The target is a DUF2288 domain-containing protein from a Porticoccaceae bacterium.

Target sequence: MDDLRDHLNLETGKISWRELQKHYAAGNVMAVCKGADLIEIAIAFHEDKRSRVESWLSDKTLFEIDDQLALKLHETDAEHWAVVIPPFVLVQET

Starting nanobody binder, numbered sequentially along its chain: QVQLQESGGGLVQAGGSLRLSCAASGSVSNIKYMGWYRQAPGKQREFVAISRRTMILYAGSVKGRFTISRDNAKNTVYLQMNSLEPEDTAVYYCNVYVANEQYWGQGTQVTVSA

Predicted starting complex, target first:
Amino acid sequence: MDDLRDHLNLETGKISWRELQKHYAAGNVMAVCKGADLIEIAIAFHEDKRSRVESWLSDKTLFEIDDQLALKLHETDAEHWAVVIPPFVLVQET
Amino acid sequence: QVQLQESGGGLVQAGGSLRLSCAASGSVSNIKYMGWYRQAPGKQREFVAISRRTMILYAGSVKGRFTISRDNAKNTVYLQMNSLEPEDTAVYYCNVYVANEQYWGQGTQVTVSA
Repeated sequence: MDDLRDHLNLETGKISWRELQKHYAAGNVMAVCKGADLIEIAIAFHEDKRSRVESWLSDKTLFEIDDQLALKLHETDAEHWAVVIPPFVLVQET
Repeated sequence: QVQLQESGGGLVQAGGSLRLSCAASGSVSNIKYMGWYRQAPGKQREFVAISRRTMILYAGSVKGRFTISRDNAKNTVYLQMNSLEPEDTAVYYCNVYVANEQYWGQGTQVTVSA
């Protein structure tokens, strides 16, 4: 879906951890490891591609940010690429 | 407007089971997703399970033990919680997305004793 990829790419923005904190506190942040294609994963969420999303969770390409990592990201005010697929905010460190 | 009512919480011994329910009422045409979050004392709220139209996701900490399901005729979502552990102790919140708005229940307490 070429138009969806372009659309999500345009909706992807840079956000600091300071701005992400409210979304993390709400339980809505999902992280994508460096080197993975954030937009490909966002497309799979948008299209409800369960098996693809589960595969990325299983191999930790996609992961939940635990309290220990959140503390480190807070201390550095780490910058992320972010795209919203409700209820989730998908993020990847720049 | 949408109103949510959770029920089914309580006290249970470790290894036990509980089933939570959340009924949505009001302007509930075309619910996009229903789900469950929880918040333990001193912790941030965390995602537990979500049921979108064709995708169901679970938090890693509950996968294999918890099952989300829906009764669309009643606009009700359920969370079957098996093999409960003390770490599952939390207030559980129902979450519903309809008409581009999120709605939250008042929460139901689940306490798992050792």

All structures and effects on binding described here are computed, and should be read as plausible estimates rather than measurements.

## Variant 1: K32Y+L57V

In the starting binder, K32 of CDR1 has no lasting contact with the target, while L57 of CDR2 lies against target F45, V53 and F88. If the binder takes on K32Y+L57V, its predicted engagement with the target is enhanced.

Y32 now rests on target P86, and V57 retains only F88. Binder R52 trades a hydrogen bond to the backbone of target P86 for one to that of H46, and binder M55 reaches target K49, although some contacts with target D48 are lost. The gain may come from the new ring against proline, a better fit of the shorter valine, or both. This variant becomes the reference, the best design so far.

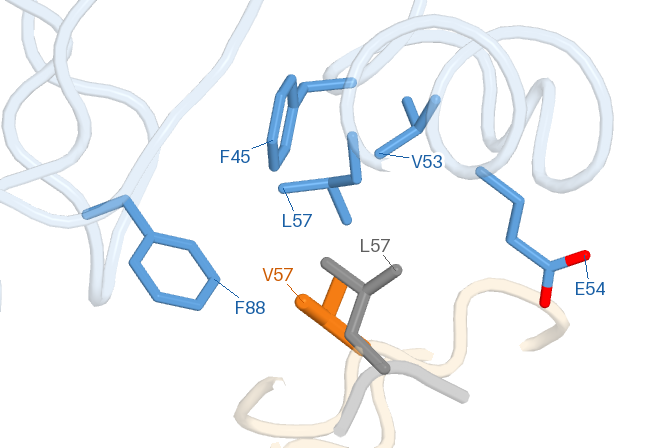
L57V beside target F45, V53 and F88, with the old side chain in gray, the new one in orange and target residues in blue. Each close-up shows one of several predicted models, with close polar atoms joined by dashes; the text follows the consensus of the predictions, so the two can differ.

## Variant 2: M55K+Y58L

Binder M55 sits among target F45, D48, K49, R50 and V53, whereas binder Y58 only grazes R50. Against the reference, M55K+Y58L is predicted to make a far poorer binder.

No reliable placement on the target emerges. A plausible cause is that lysine brings a positive charge to a partly hydrophobic site bordered by target K49 and R50, although Y58L may contribute.

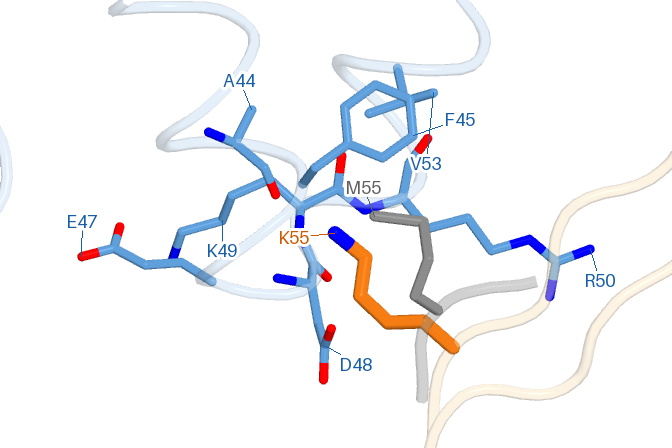
M55K, overlaid on the reference pose, among target F45, D48, K49, R50 and V53.

## Variant 3: T54E+M55L+N100D

Binder T54 lightly brushes target D48 and R50, M55 occupies the site around target F45 and V53, and N100 of CDR3 has no steady partner. For T54E+M55L+N100D, the predicted direction of binding is upward.

L55 lies against target F45, D48 and V53, while E54 remains peripheral and D100 makes no stable contact. Leucine may suit the site as a less flexible hydrophobe, but its share cannot be separated from that of the added negative charges. All three mutations pass into the reference.

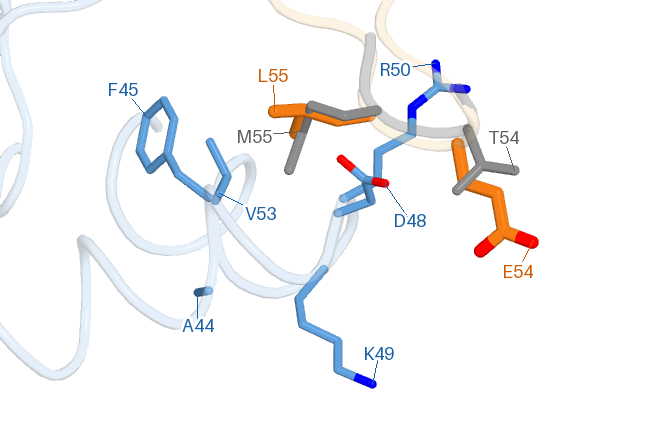
M55L and T54E beside target F45, D48, R50 and V53.

## Variant 4: Y32F+I50V+Y58Q

Binder Y32 rests on target P86, I50 covers target P87 and F88, and Y58 skims target R50. With Y32F+I50V+Y58Q, engagement is expected to be impaired.

V50 keeps the same partners, but F32 scarcely reaches P86 and Q58 has no steady contact. Binder Y37 gains packing against target G27. Looser coverage of the prolines could explain the decline, although no single mutation can be blamed. The reference stands.

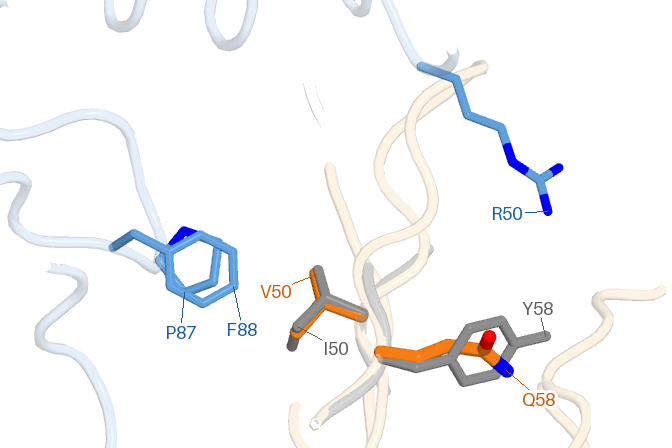
I50V and Y58Q with target R50, P87 and F88.

## Variant 5: V57W+A59Y+Y97I

Binder V57 contacts target F88, A59 just reaches target E64, and Y97 of CDR3 leans on target P86. Relative to the reference, V57W+A59Y+Y97I is predicted to leave a much weaker binder.

The bound arrangement is too uncertain to assign contacts. The large aromatic side chains may crowd CDR2 against the target, while Y97I removes a ring from P86.

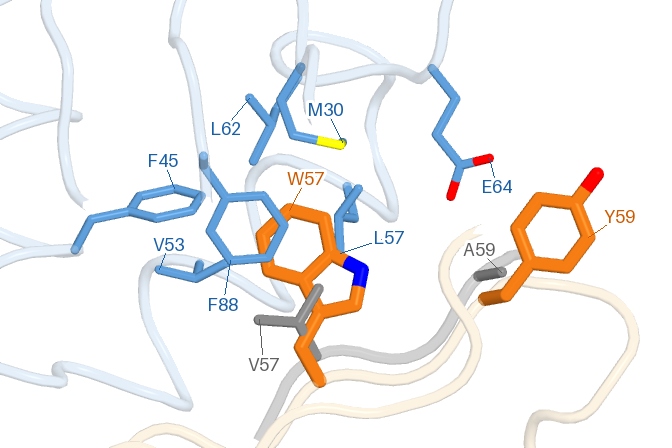
V57W and A59Y near target M30, F45, V53, E64 and F88.

## Variant 6: R52W+R53N

Binder R52 and R53 each form a salt bridge with target D48. R52 also lies against target H46 and hydrogen-bonds to the backbone of F45 and H46. Under R52W+R53N, predicted binding moves steeply downward.

The variant has no well-defined pose. Both positive charges facing D48 are gone, and tryptophan probably cannot reproduce the bonds that arginine makes to the backbone at the end of this target helix.

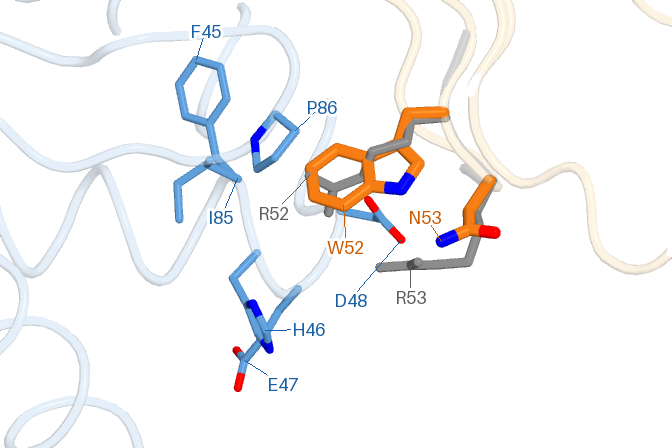
R52W and R53N, superimposed on the reference pose, with target F45, H46 and D48.

## Variant 7: Y33R

Binder Y33, in CDR1, lies across target P86 and P87. If the binder takes on Y33R, its modelled engagement is severely impaired.

No dependable complex results, and here a single mutation is responsible. Proline rings offer a nonpolar surface that suits an aromatic face, for which a flexible, charged arginine is probably a poor substitute.

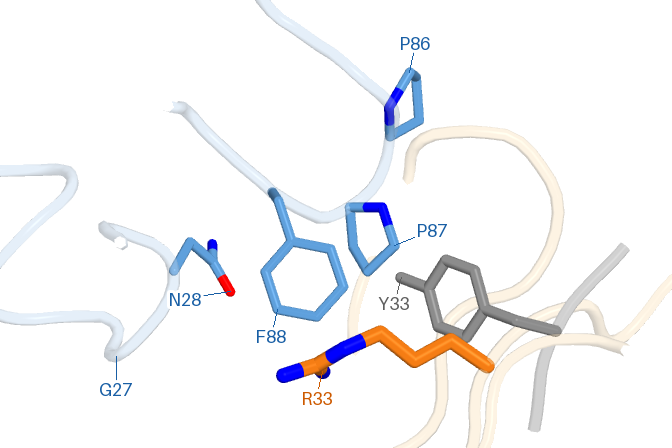
Y33R near target N28, P86, P87 and F88.

## Variant 8: Y33E+R52K+L55T

Binder Y33 covers the target prolines, R52 bonds to target D48 and the nearby backbone, and L55 contacts target F45, D48 and V53. Against the reference, Y33E+R52K+L55T is predicted to give a far poorer binder.

Its position on the target is unresolved. Glutamate puts charge beside the prolines and threonine offers less nonpolar surface than leucine, so either could be costly. R52K conserves charge, and its own effect cannot be read from this combination.

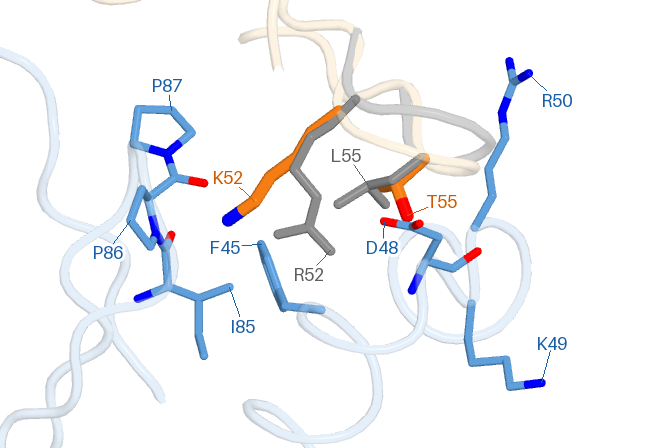
R52K and L55T, overlaid on the reference pose, near target F45, D48, R50 and P86.

## Variant 9: R52G+Y97L

Binder R52 ties CDR2 to target F45, H46 and D48, while Y97 rests on target P86. For R52G+Y97L, the computed direction of binding is sharply downward.

G52 makes no lasting contact, and L97 only skims P86. The loss probably reflects removal of the polar anchor, thinner packing on the proline, or both.

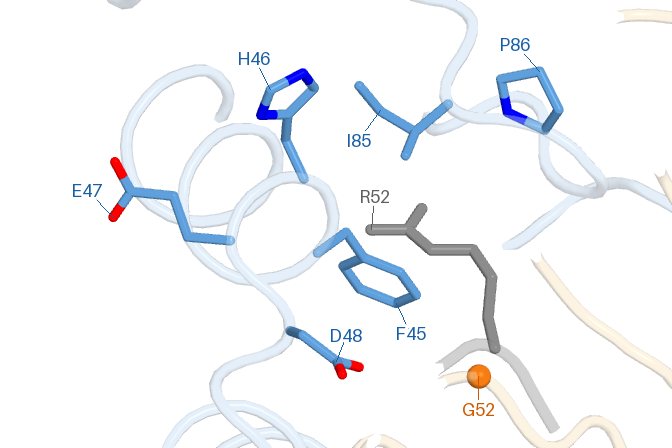
R52G beside target F45, H46 and D48.

## Variant 10: I56E+Y58E

Binder I56 lies against target R50, which binder Y58 touches only lightly. With I56E+Y58E, engagement is expected to be greatly impaired.

Although glutamates could in principle pair with R50, no credible bound pose appears. Nonpolar packing along the arginine side chain may matter more, and additional acids near binder E54 may make CDR2 too negative for a surface that includes target D48.

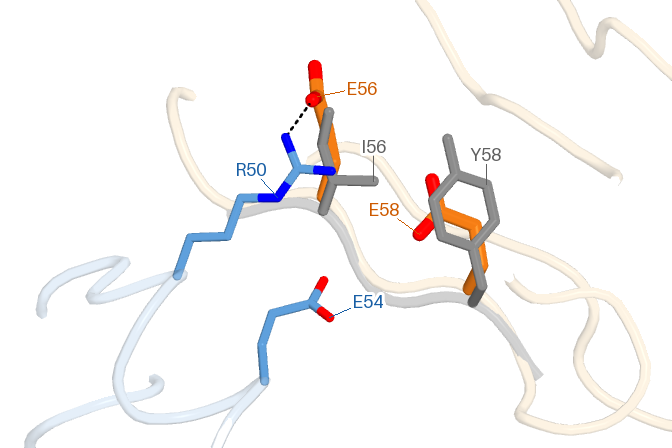
I56E and Y58E with target R50 and E54.

## Variant 11: R52K

Binder R52 packs against target H46, hydrogen-bonds to the backbone of F45 and H46, and pairs with D48. Compared with the reference, R52K is predicted to yield a better binder.

K52 keeps the backbone bonds and the salt bridge but gives up the packing on H46, so the contacts alone do not explain the gain. Its compact charged tip may fit the site more easily. The result also suggests that the loss in variant 8 arises from Y33E, L55T or both. R52K is carried into the reference.

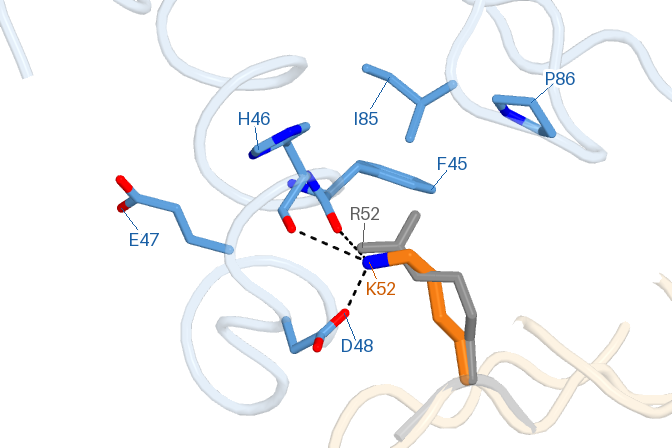
R52K beside target F45, H46 and D48.

## Variant 12: Y33S

Binder Y33 still spans target P86 and P87 in the updated reference. Under Y33S, predicted binding moves downward.

S33 only grazes P87, and binder F47 loses target F88. A new hydrogen bond from binder Y32 to the backbone of target P86, and packing of binder Y37 on target G27, do not compensate. As with Y33R, the likely cost is the missing aromatic surface.

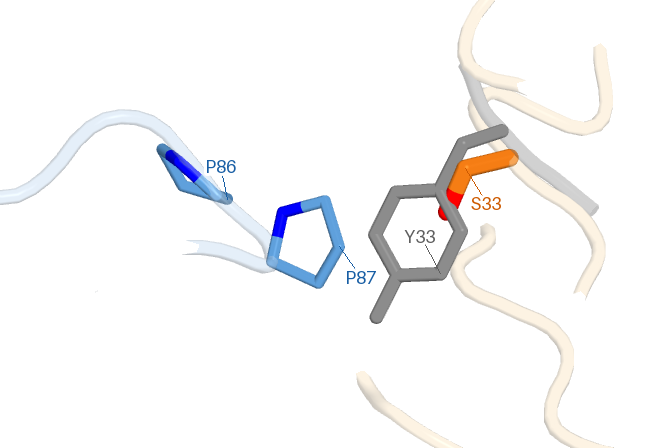
Y33S facing target P86 and P87.

## Variant 13: K52Y

Binder K52 bonds to the backbone of target F45 and H46 and forms a salt bridge with D48. If the binder takes on K52Y, its predicted engagement is strongly impaired.

The binder cannot be placed with any certainty. Together with the variants carrying tryptophan and glycine here, this suggests that the site needs a positive charge on a long, flexible side chain.

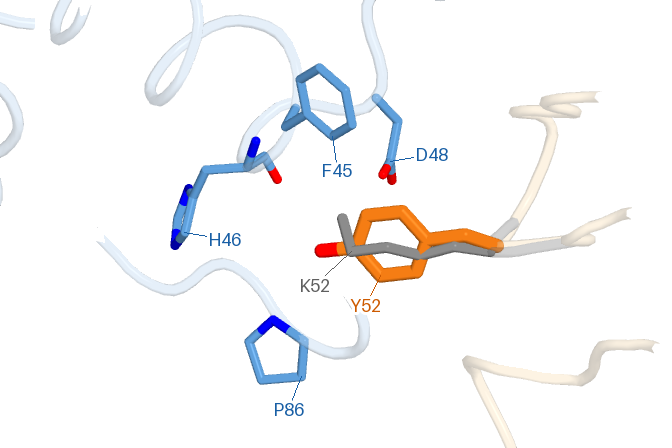
K52Y, superimposed on the reference pose, with target F45, H46, D48 and P86.

## Variant 14: Y58F

Binder Y58 makes only glancing contact with target R50. Against the reference, Y58F is predicted to leave binding essentially unchanged.

F58 brushes R50 in the same way, so the hydroxyl appears dispensable. Whether the ring matters remains open, since the other replacements here all come with further mutations. The reference keeps Y58.

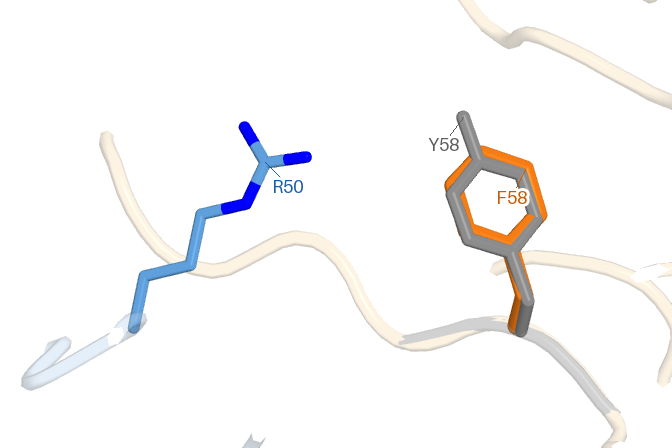
Y58F beside target R50.

## Variant 15: E54S

Binder E54 sits at the fringe of target D48 and R50. For E54S, predicted binding shows little movement in either direction.

S54 hydrogen-bonds to the backbone of target D48, and binder R53 gains a salt bridge with that residue. Such polar contacts may do little more than replace interactions with water. The reference keeps E54.

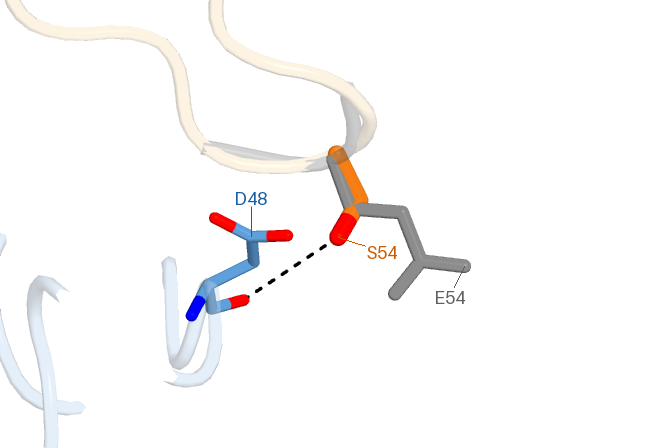
E54S beside target D48.

## Variant 16: K52R+V57L

Binder K52 engages target F45, H46 and D48, and V57 rests on target F88. With K52R+V57L, which restores both starting residues, engagement is expected to be greatly impaired.

R52 retains the salt bridge and the backbone bond to F45, but not that to H46. Binder L57 again reaches target F45, V53 and F88, and binder Y37 and R53 also gain contacts. However, binder L55 loses target F45 and binder Y32 loses target P86. The larger leucine may displace its neighbours, adding to the cost of reversing R52K.

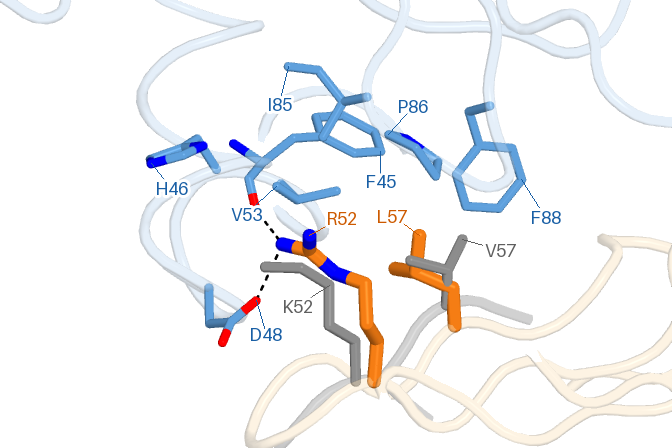
K52R and V57L with target F45, H46, D48, V53 and F88.

## What the predictions favor

The best design is variant 11, which carries K32Y+R52K+T54E+M55L+L57V+N100D and is predicted to bind far better than the starting nanobody, with a confidently modelled interface.

Final sequence: QVQLQESGGGLVQAGGSLRLSCAASGSVSNIYYMGWYRQAPGKQREFVAISKRELIVYAGSVKGRFTISRDNAKNTVYLQMNSLEPEDTAVYYCNVYVADEQYWGQGTQVTVSA

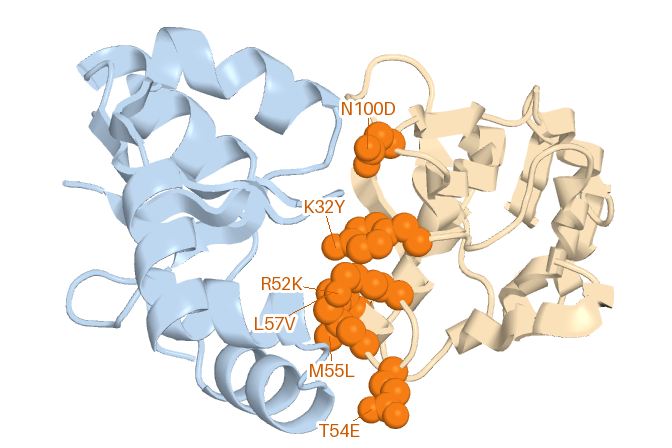
The final complex, with the target in pale blue, the binder in pale orange and side chains that differ from the start as orange spheres.

The predictions favor aromatic cover for target P86 and P87, most clearly from binder Y33, with Y32 and Y97 alongside. They favor a positive charge at binder position 52, lysine above arginine, to meet target D48 and the backbone of F45 and H46. The hydrophobic surface of target F45, V53 and F88 appears best served by moderate aliphatic side chains, namely binder I50, L55 and V57, with I56 against target R50.

Binder framework residues Y37, Q44, R45, F47 and G60 complete the modelled interface, though none is varied. Binder positions 54 and 58 tolerate serine and phenylalanine, respectively.

The predictions disfavor small or charged residues at binder position 33 and uncharged ones at 52. Less certainly, because the mutations come in combination, they also disfavor polar residues at 55, side chains larger than valine at 57, and acids at 56 and 58.